# Editing a minibinder against a putative pre-16S rRNA nuclease

The target is a putative pre-16S rRNA nuclease from Cyanobacteriota.

Target sequence: MERISVLALDVGTKRIGVAGCDGLGLFATGLTTIKRTSFVRDIEQLQHLVKERQATQLLVGLPYTTTGELSKQARQIQKFAQKVGAALQLPVEYIDERLTSVEAEERMIAQNLSPSRQKATVDRIAAAIILQQWLDERRRSLERAKADI

Starting binder: PSLEELRAHFIELVRKEGPKADEPLDQELWLMNLKRQLQKLAYIIGEENAERLYEELEAIFREVVAAAQ

Backbone model:
């Protein structure tokens, strides 16, 4: 079985939530939250994670509007992610994150925690949810392909 | 994958990644997600085995986290 390593990013204006996965692509976990300062500093931190995790792909969430259109924020995230992918020399895939921030907040509320007071934690959870959704879809696709063979 | 292959994989994962979850909130969310993912694997290993595996992994996780502090 080919091993995988994906880093998922939940890009905000002030912070980047980062998540990674296990080598079999079964389990996503929050790794860290990067406080954004400058592009060069942000890339240095991301490059360290890429090397440590031996990541081969980036996954970036895009916040669509409630009508399913790309928001101004989503377009800014795409522009940032393209620069990041070029700088890290990694392909970037995008995933719809309209519901992931809501789910992250719901998980924190279920644990009697305030999402507004622990924003870095929300970012890491959102990144992990994004990655876990992607992993689950990947696994289902592989199972369908195996059944067809 | 077999129950034993998944068990070995997840034990290694817990021992490697567990110490990195140093915030109490991250620890509980890590375990919640672990439970969810094992429940999704119940179609392979059975619901009883998934539940027992979660209990084993939770115990190892809490031991590893405590040792790291």
């Amino acid at each position: 079985m080919e091993r995988i390593s994906v880093l998922a990013l939940d890009v905000g204006t002030k912070r980047i939530g980062v998540a990674g996965c296990d080598g079999l692509g079964l389990f996503a976990t929050g790794l860290t939250t990067i406080k954004r300062t400058s592009f060069v500093r942000d890339i240095e931190q991301l490059q360290h994670l890429v090397k440590e995790r031996q990541a081969t792909q980036l996954l970036v969430g895009l916040p669509y509007t409630t009508t399913g259109e790309l928001s101004k924020q989503a377009r800014q995230i795409q522009k940032f992610a393209q620069k990041v992918g070029a700088a890290l020399q990694l392909p970037v895939e995008y995933i719809d994150e309209r519901l992931t921030s809501v789910e992250a907040e719901e998980r924190m509320i279920a644990q009697n925690l305030s999402p507004s007071r622990q924003k870095a934690t929300v970012d890491r959870i959102a990144a992990a949810i994004i990655l876990q959704q992607w992993l689950d879809e990947r696994r289902r696709s592989l199972e369908r392909a195996k059944a067809d063979i | 994958p077999s129950l034993e292959e998944l068990r070995a994989h997840f034990i290694e994962l817990v021992r490697k990644e567990g110490p990195k979850a140093d915030e109490p909130l991250d620890q509980e969310l890590w375990l919640m997600n672990l439970k969810r993912q094992l429940q999704k694997l119940a179609y392979i290993i059975g619901e009883e085995n998934a539940e027992r595996l979660y209990e084993e992994l939770e115990a190892i996780f809490r031991e590893v986290v405590a040792a790291a502090q």

All structures and outcomes here are predictions, not laboratory measurements.

## Trial 1: L13R, K20A, M32A, L34Y

Binder L13 touches target D22 and F27, K20 lies near target R53, M32 meets target Q111, and L34 rests against F27. Predicted affinity is lower, so the starting design remains the parent, the design that is edited next. The variant cannot be placed reliably; two more polar side chains may suit the greasy F27 ring poorly.

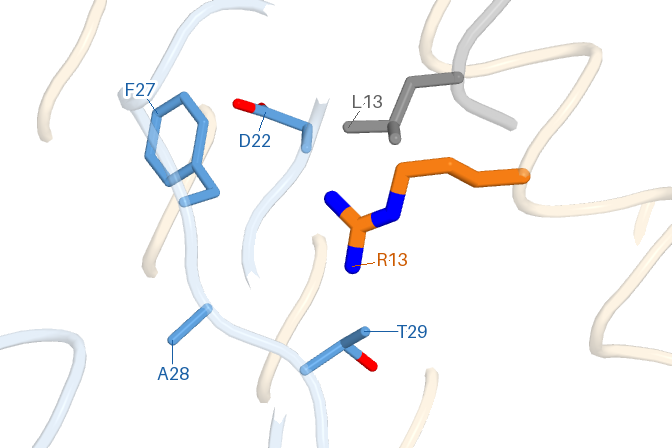
L13R beside target D22 and F27, with the old side chain gray, the new one orange and target residues blue. These views use one predicted model apiece and draw its polar contacts as dashes; a bond that most other predictions lack is treated as absent in the text.

## Trial 2: E28R, W30F

On the second helix, E28 grazes target Q111, while W30 lies against target F27 and hydrogen-bonds to T29. Predicted binding is much stronger, and both edits enter the parent. R28 still only grazes Q111, and F30 touches F27 and T29 without the bond. Binder N33, R36 and Q37 also lose polar interactions, so the contacts do not explain the gain.

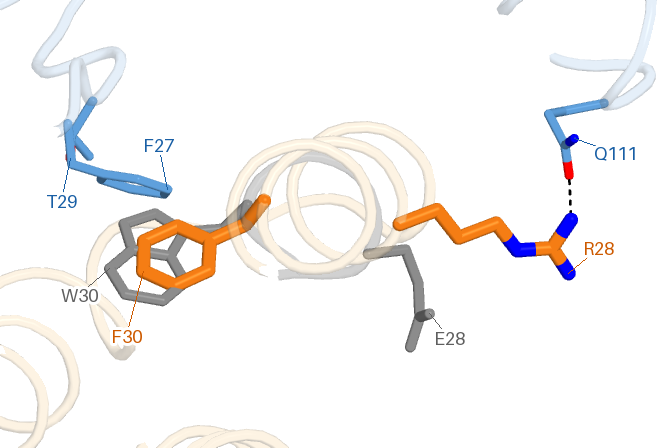
W30F and E28R with target F27, T29 and Q111.

## Trial 3: L6I, H9L, L29I, Y43F

L6 brushes target L26, and L29 contacts target I125. H9 and Y43 hydrogen-bond to target D22 and E143, respectively. Predicted affinity is far lower, and the parent stays. The binding mode is uncertain, but neither leucine nor phenylalanine can supply those hydrogen bonds, a plausible cost.

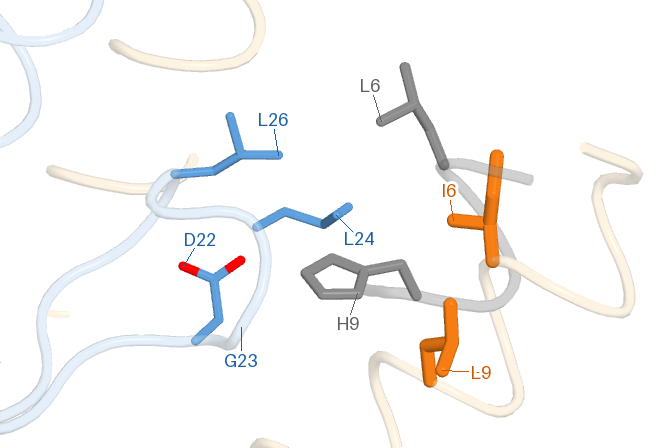
H9L and L6I overlaid on the parent's pose near target D22, L24 and L26.

## Trial 4: D26V, L34F, Q37K, K40R

D26 and K40 form salt bridges with target R124 and D136. L34 and Q37 flank target F27, with Q37 also reaching Q132. The set is dropped, as predicted binding is much weaker. No dependable complex emerges. Valine cannot pair with R124, and K37 may bring unwelcome charge near target R139.

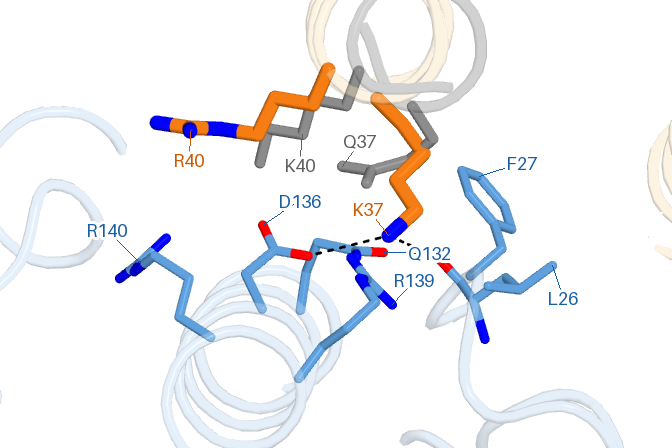
Q37K and K40R near target F27, Q132, D136 and R139.

## Trial 5: E23P, M32L

Loop residue E23 skims target T121 and R124, and M32 skims target R107. Predicted affinity is lower, leaving the parent unchanged. L32 now meets target Q111, while P23 only brushes R124. Proline may constrain the loop, and it removes an acid from a basic neighborhood.

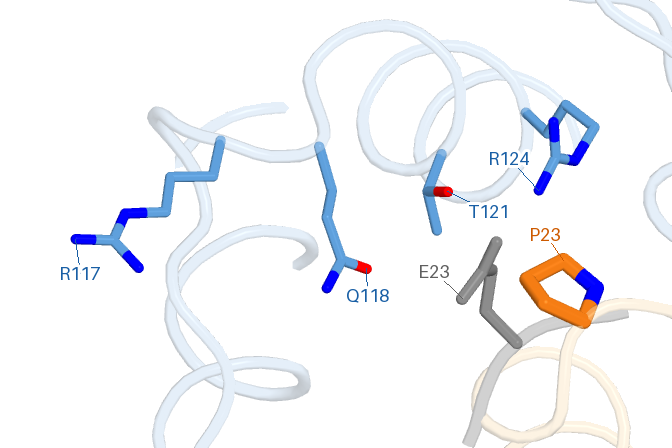
E23P near target R117, T121 and R124.

## Trial 6: H9K, L25M

H9 bonds to target D22 and touches L24; L25 nestles against target L113 and I125. Much weaker predicted binding rules out the pair. The model finds no trustworthy placement. Perhaps these flexible chains fit less snugly than the ring and branched chain they replace.

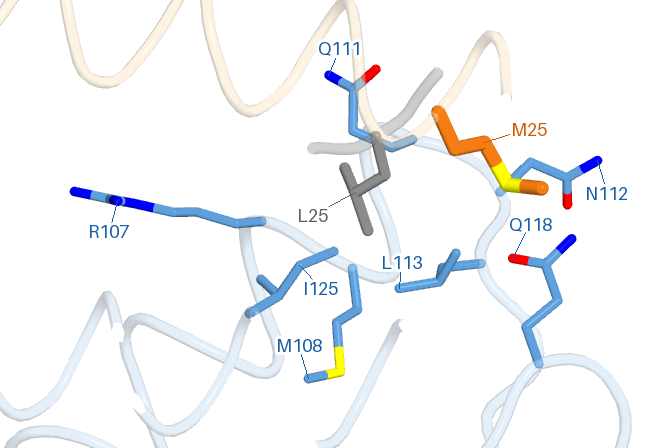
L25M near target L113 and I125.

## Trial 7: F10V, D22T, L25K, K40L

F10 contacts target L26, and the binder's D22 grazes target R124. L25 covers target L113 and I125, while K40 pairs with target D136. Predicted affinity is far lower, and nothing is kept. The pose is unresolved; charge on a hydrophobic patch and a lost salt bridge are both possible causes.

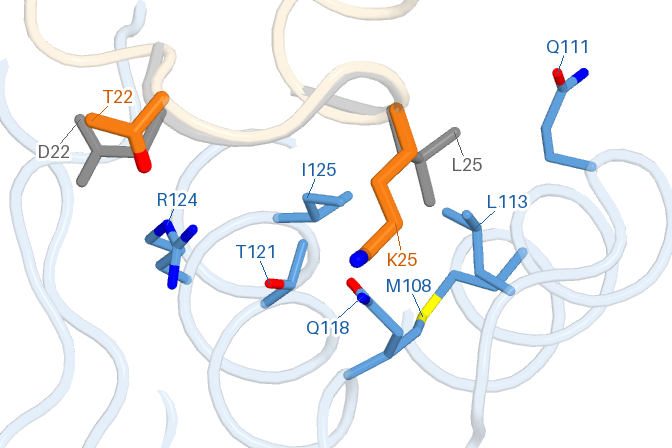
L25K and D22T overlaid on the parent's pose near target L113, R124 and I125.

## Trial 8: L6Y, L29H

L6 makes only glancing contact with target L26, and L29 sits against target I125. This pair gives much stronger predicted binding and joins the parent. Y6 engages L26 more fully, and H29 reaches both I125 and I129. The rings probably cover more hydrophobic surface, though their contributions are not separated.

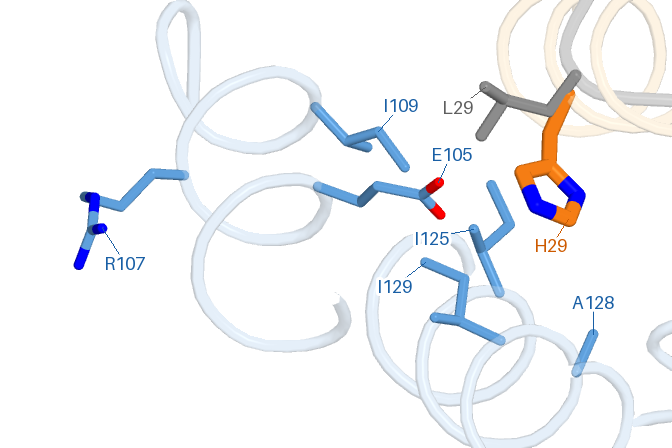
L29H near target I125 and I129.

## Trial 9: L13M, Q37N

L13 touches target D22 and F27. Q37 also touches F27 and, in this parent, hydrogen-bonds to target Q132 and R139. Predicted affinity is much lower, so both edits are discarded. With no reliable structure, one guess is that asparagine, a carbon shorter, cannot reach those partners.

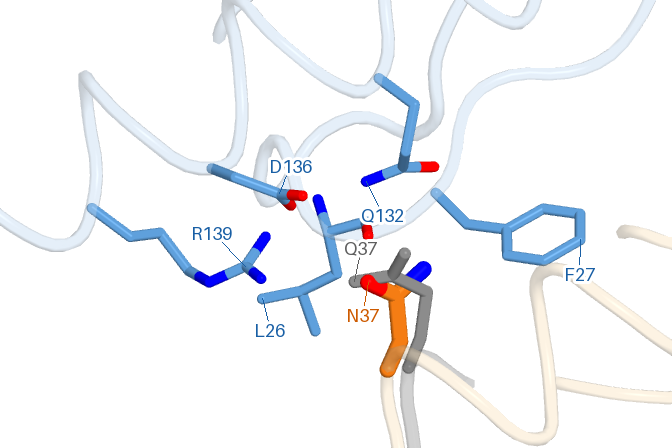
Q37N overlaid on the parent's pose near target F27, Q132 and R139.

## Trial 10: L25V, L34Y

L25 lies against target T121 and I125, and L34 against target F27. The parent stands, because predicted binding is far weaker. The variant's position is uncertain. Valine may leave a gap and favors helices less, while tyrosine may crowd F27.

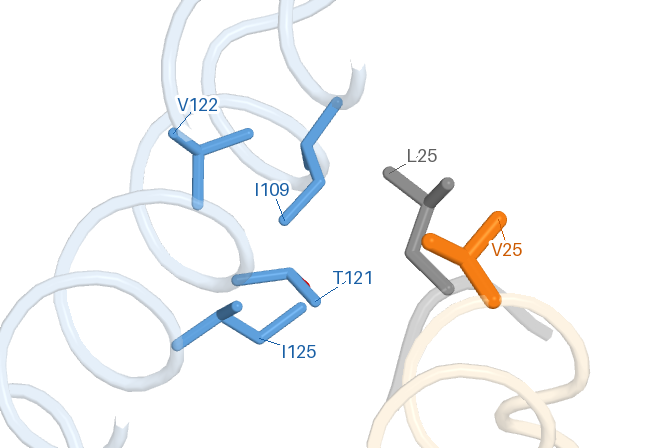
L25V overlaid on the parent's pose near target T121 and I125.

## Trial 11: E17Y, Q37L

E17 touches target T29 and forms a salt bridge with R53; Q37 bonds to target Q132 and R139. Predicted affinity is much lower, and neither edit is retained. No convincing pose appears. Tyrosine lacks the charge and leucine the amide, so lost polar pairing is a likely reason.

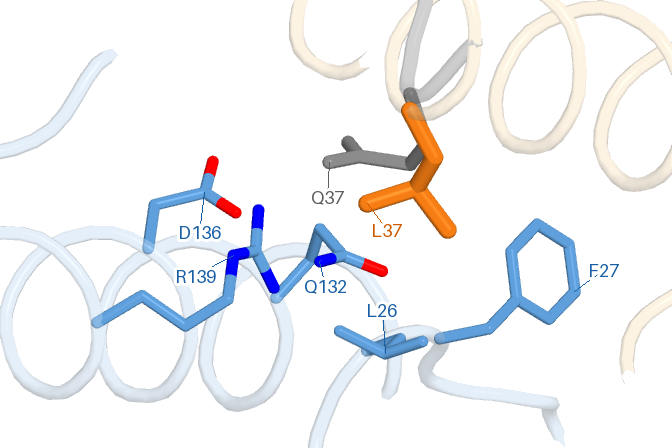
Q37L overlaid on the parent's pose near target F27, Q132 and R139.

## Trial 12: L25W, Y43R

L25 contacts target T121 and I125, and Y43 hydrogen-bonds to target E143. Predicted binding is far weaker, so the parent remains. W25 reaches target Q111, L113 and I125, but R43 finds no lasting partner, and binder L13 loses target D22. The bulky indole may shift the whole binder.

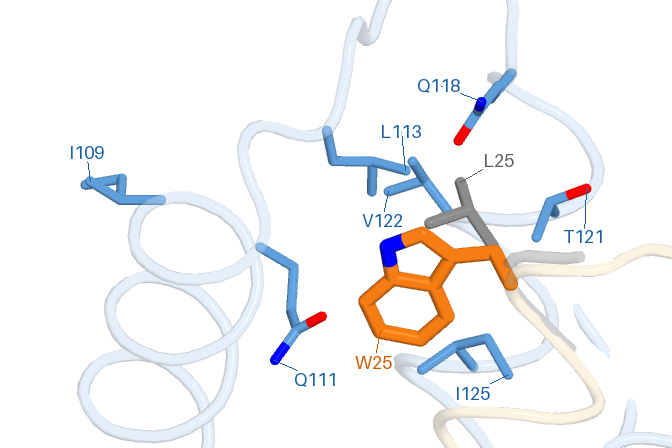
L25W near target Q111, L113, T121 and I125.

## Trial 13: L34N, K40M

L34 leans on target F27, and K40 pairs with target D136. With predicted affinity much lower, the variant is set aside. Its placement is doubtful. The edits put a polar group beside a hydrophobic ring and remove an acid's countercharge, and either could hurt.

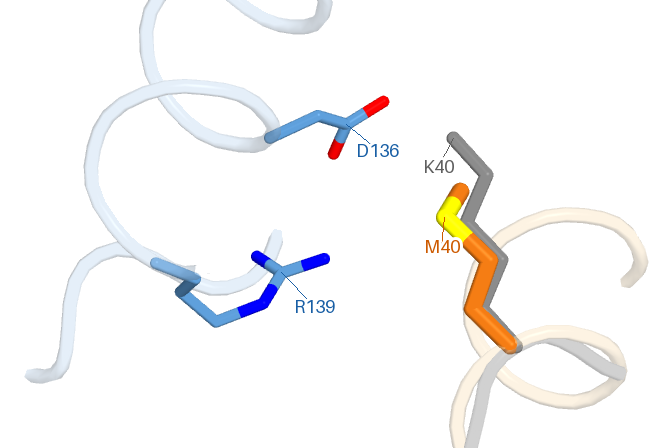
K40M overlaid on the parent's pose near target D136 and R139.

## Trial 14: Y6L, E23D

Y6 rests against target L26, and E23 now forms a salt bridge with target R117. Predicted binding is about the same, and the parent is kept. L6 only brushes L26, while D23 touches target T121 instead of R117. Neither the tyrosine nor that bridge seems essential, hinting that H29 matters more than Y6 in trial 8.

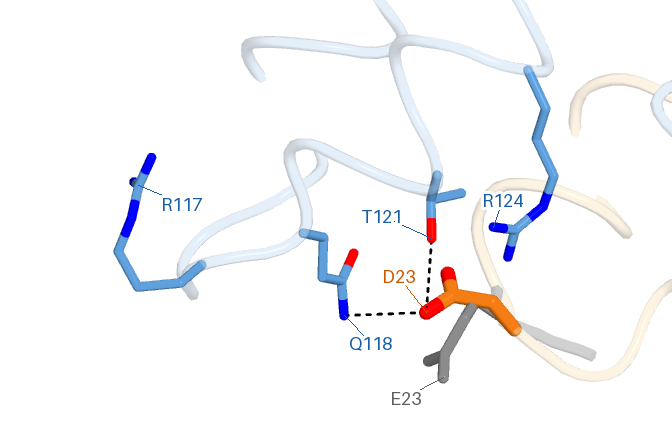
E23D near target R117 and T121.

## Trial 15: P1M, E17D, K20H, D22E

Binder P1 and D22 have no stable contacts. E17 pairs with target R53, while K20 sits near that same positive charge. Predicted affinity is higher, and all four edits carry forward. M1 reaches target L24, D17 keeps the bridge, and E22 stays unengaged. H20 touches target L31 and hydrogen-bonds to its backbone. New contacts and less repulsion at position 20 may help, although binder K16 now approaches R53.

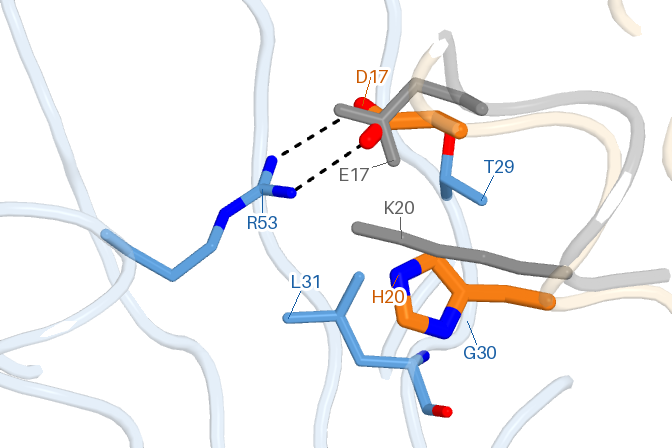
E17D and K20H near target T29, L31 and R53.

## Trial 16: H9Y, H20Y, F30D, L34E

H9 and H20 bond to target D22 and the L31 backbone, while F30 and L34 border target F27. Far weaker predicted binding leaves the parent in place. The complex is poorly defined. Burying two acids against F27 is probably costly, and tyrosines may not reproduce the histidines' bonds.

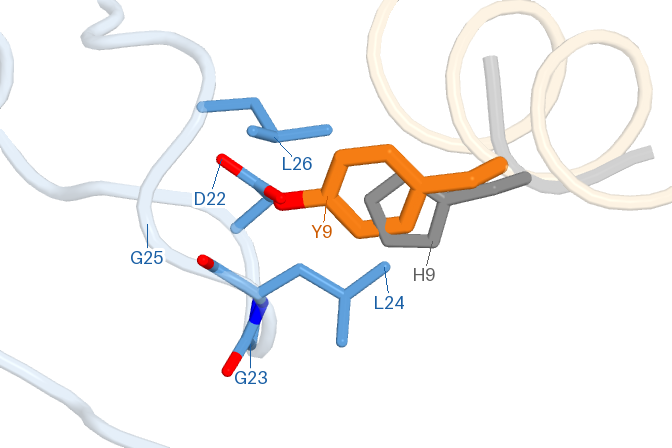
H9Y overlaid on the parent's pose near target D22 and L24.

## Trial 17: L13I, F30W

L13 contacts target D22 and F27; F30 contacts target F27 and T29. Predicted affinity is essentially unchanged, so the edits are not adopted. Both new residues keep those partners, W30 regains the T29 hydrogen bond, and binder F10 reaches F27. The patch appears to tolerate these similar hydrophobic side chains.

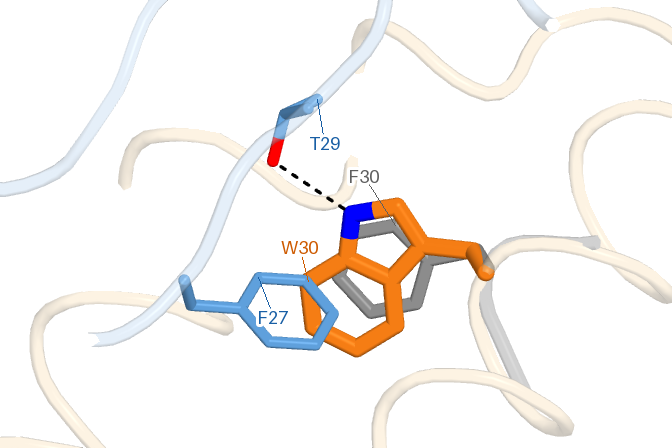
F30W beside target F27 and T29.

## Trial 18: E23P, R36H

E23 and R36 form salt bridges with target R117 and E105. Predicted binding is weaker, and the parent holds. Neither replacement keeps a lasting contact, though binder E22 picks up target R124. That new bridge apparently cannot offset the lost pairs or a stiffer loop.

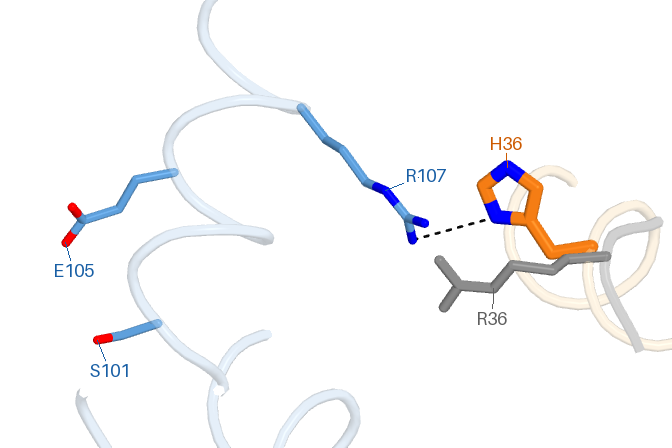
R36H near target E105 and R107.

## What this target wants from a binder

The best design comes from trial 15, with much stronger predicted binding than the start. It carries P1M, L6Y, E17D, K20H, D22E, E28R, L29H and W30F.

Final binder: MSLEEYRAHFIELVRKDGPHAEEPLDQRHFLMNLKRQLQKLAYIIGEENAERLYEELEAIFREVVAAAQ

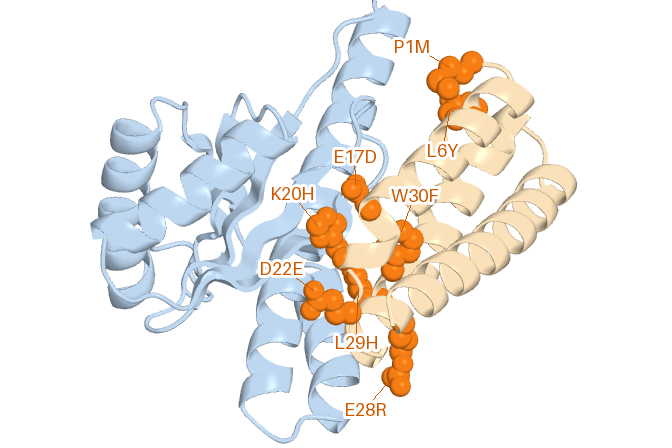
The final complex, with the target pale blue, the binder pale orange and side chains changed from the start as orange spheres.

Edits always come in groups, so preferences at single positions are inferences. The predictions favor hydrophobic cover for target L26 and F27: F10, leucine or isoleucine at 13, phenylalanine or tryptophan at 30, and L34. Around target I125, they favor L25 and H29.

They also favor matched polar partners: H9 for target D22, an acid at 17 for target R53, and H20 for the target's L31 backbone. Along the second helix, D26 pairs with target R124, R36 with target E105, Q37 with target Q132, K40 with target D136, and Y43 with target E143.

The predictions argue against charge on the hydrophobic patches, proline at 23, and stripping polar residues of their partners. Every variant that replaces binder H9, L25, L34, Q37 or K40 has weaker predicted binding, even when the replacement is chemically similar.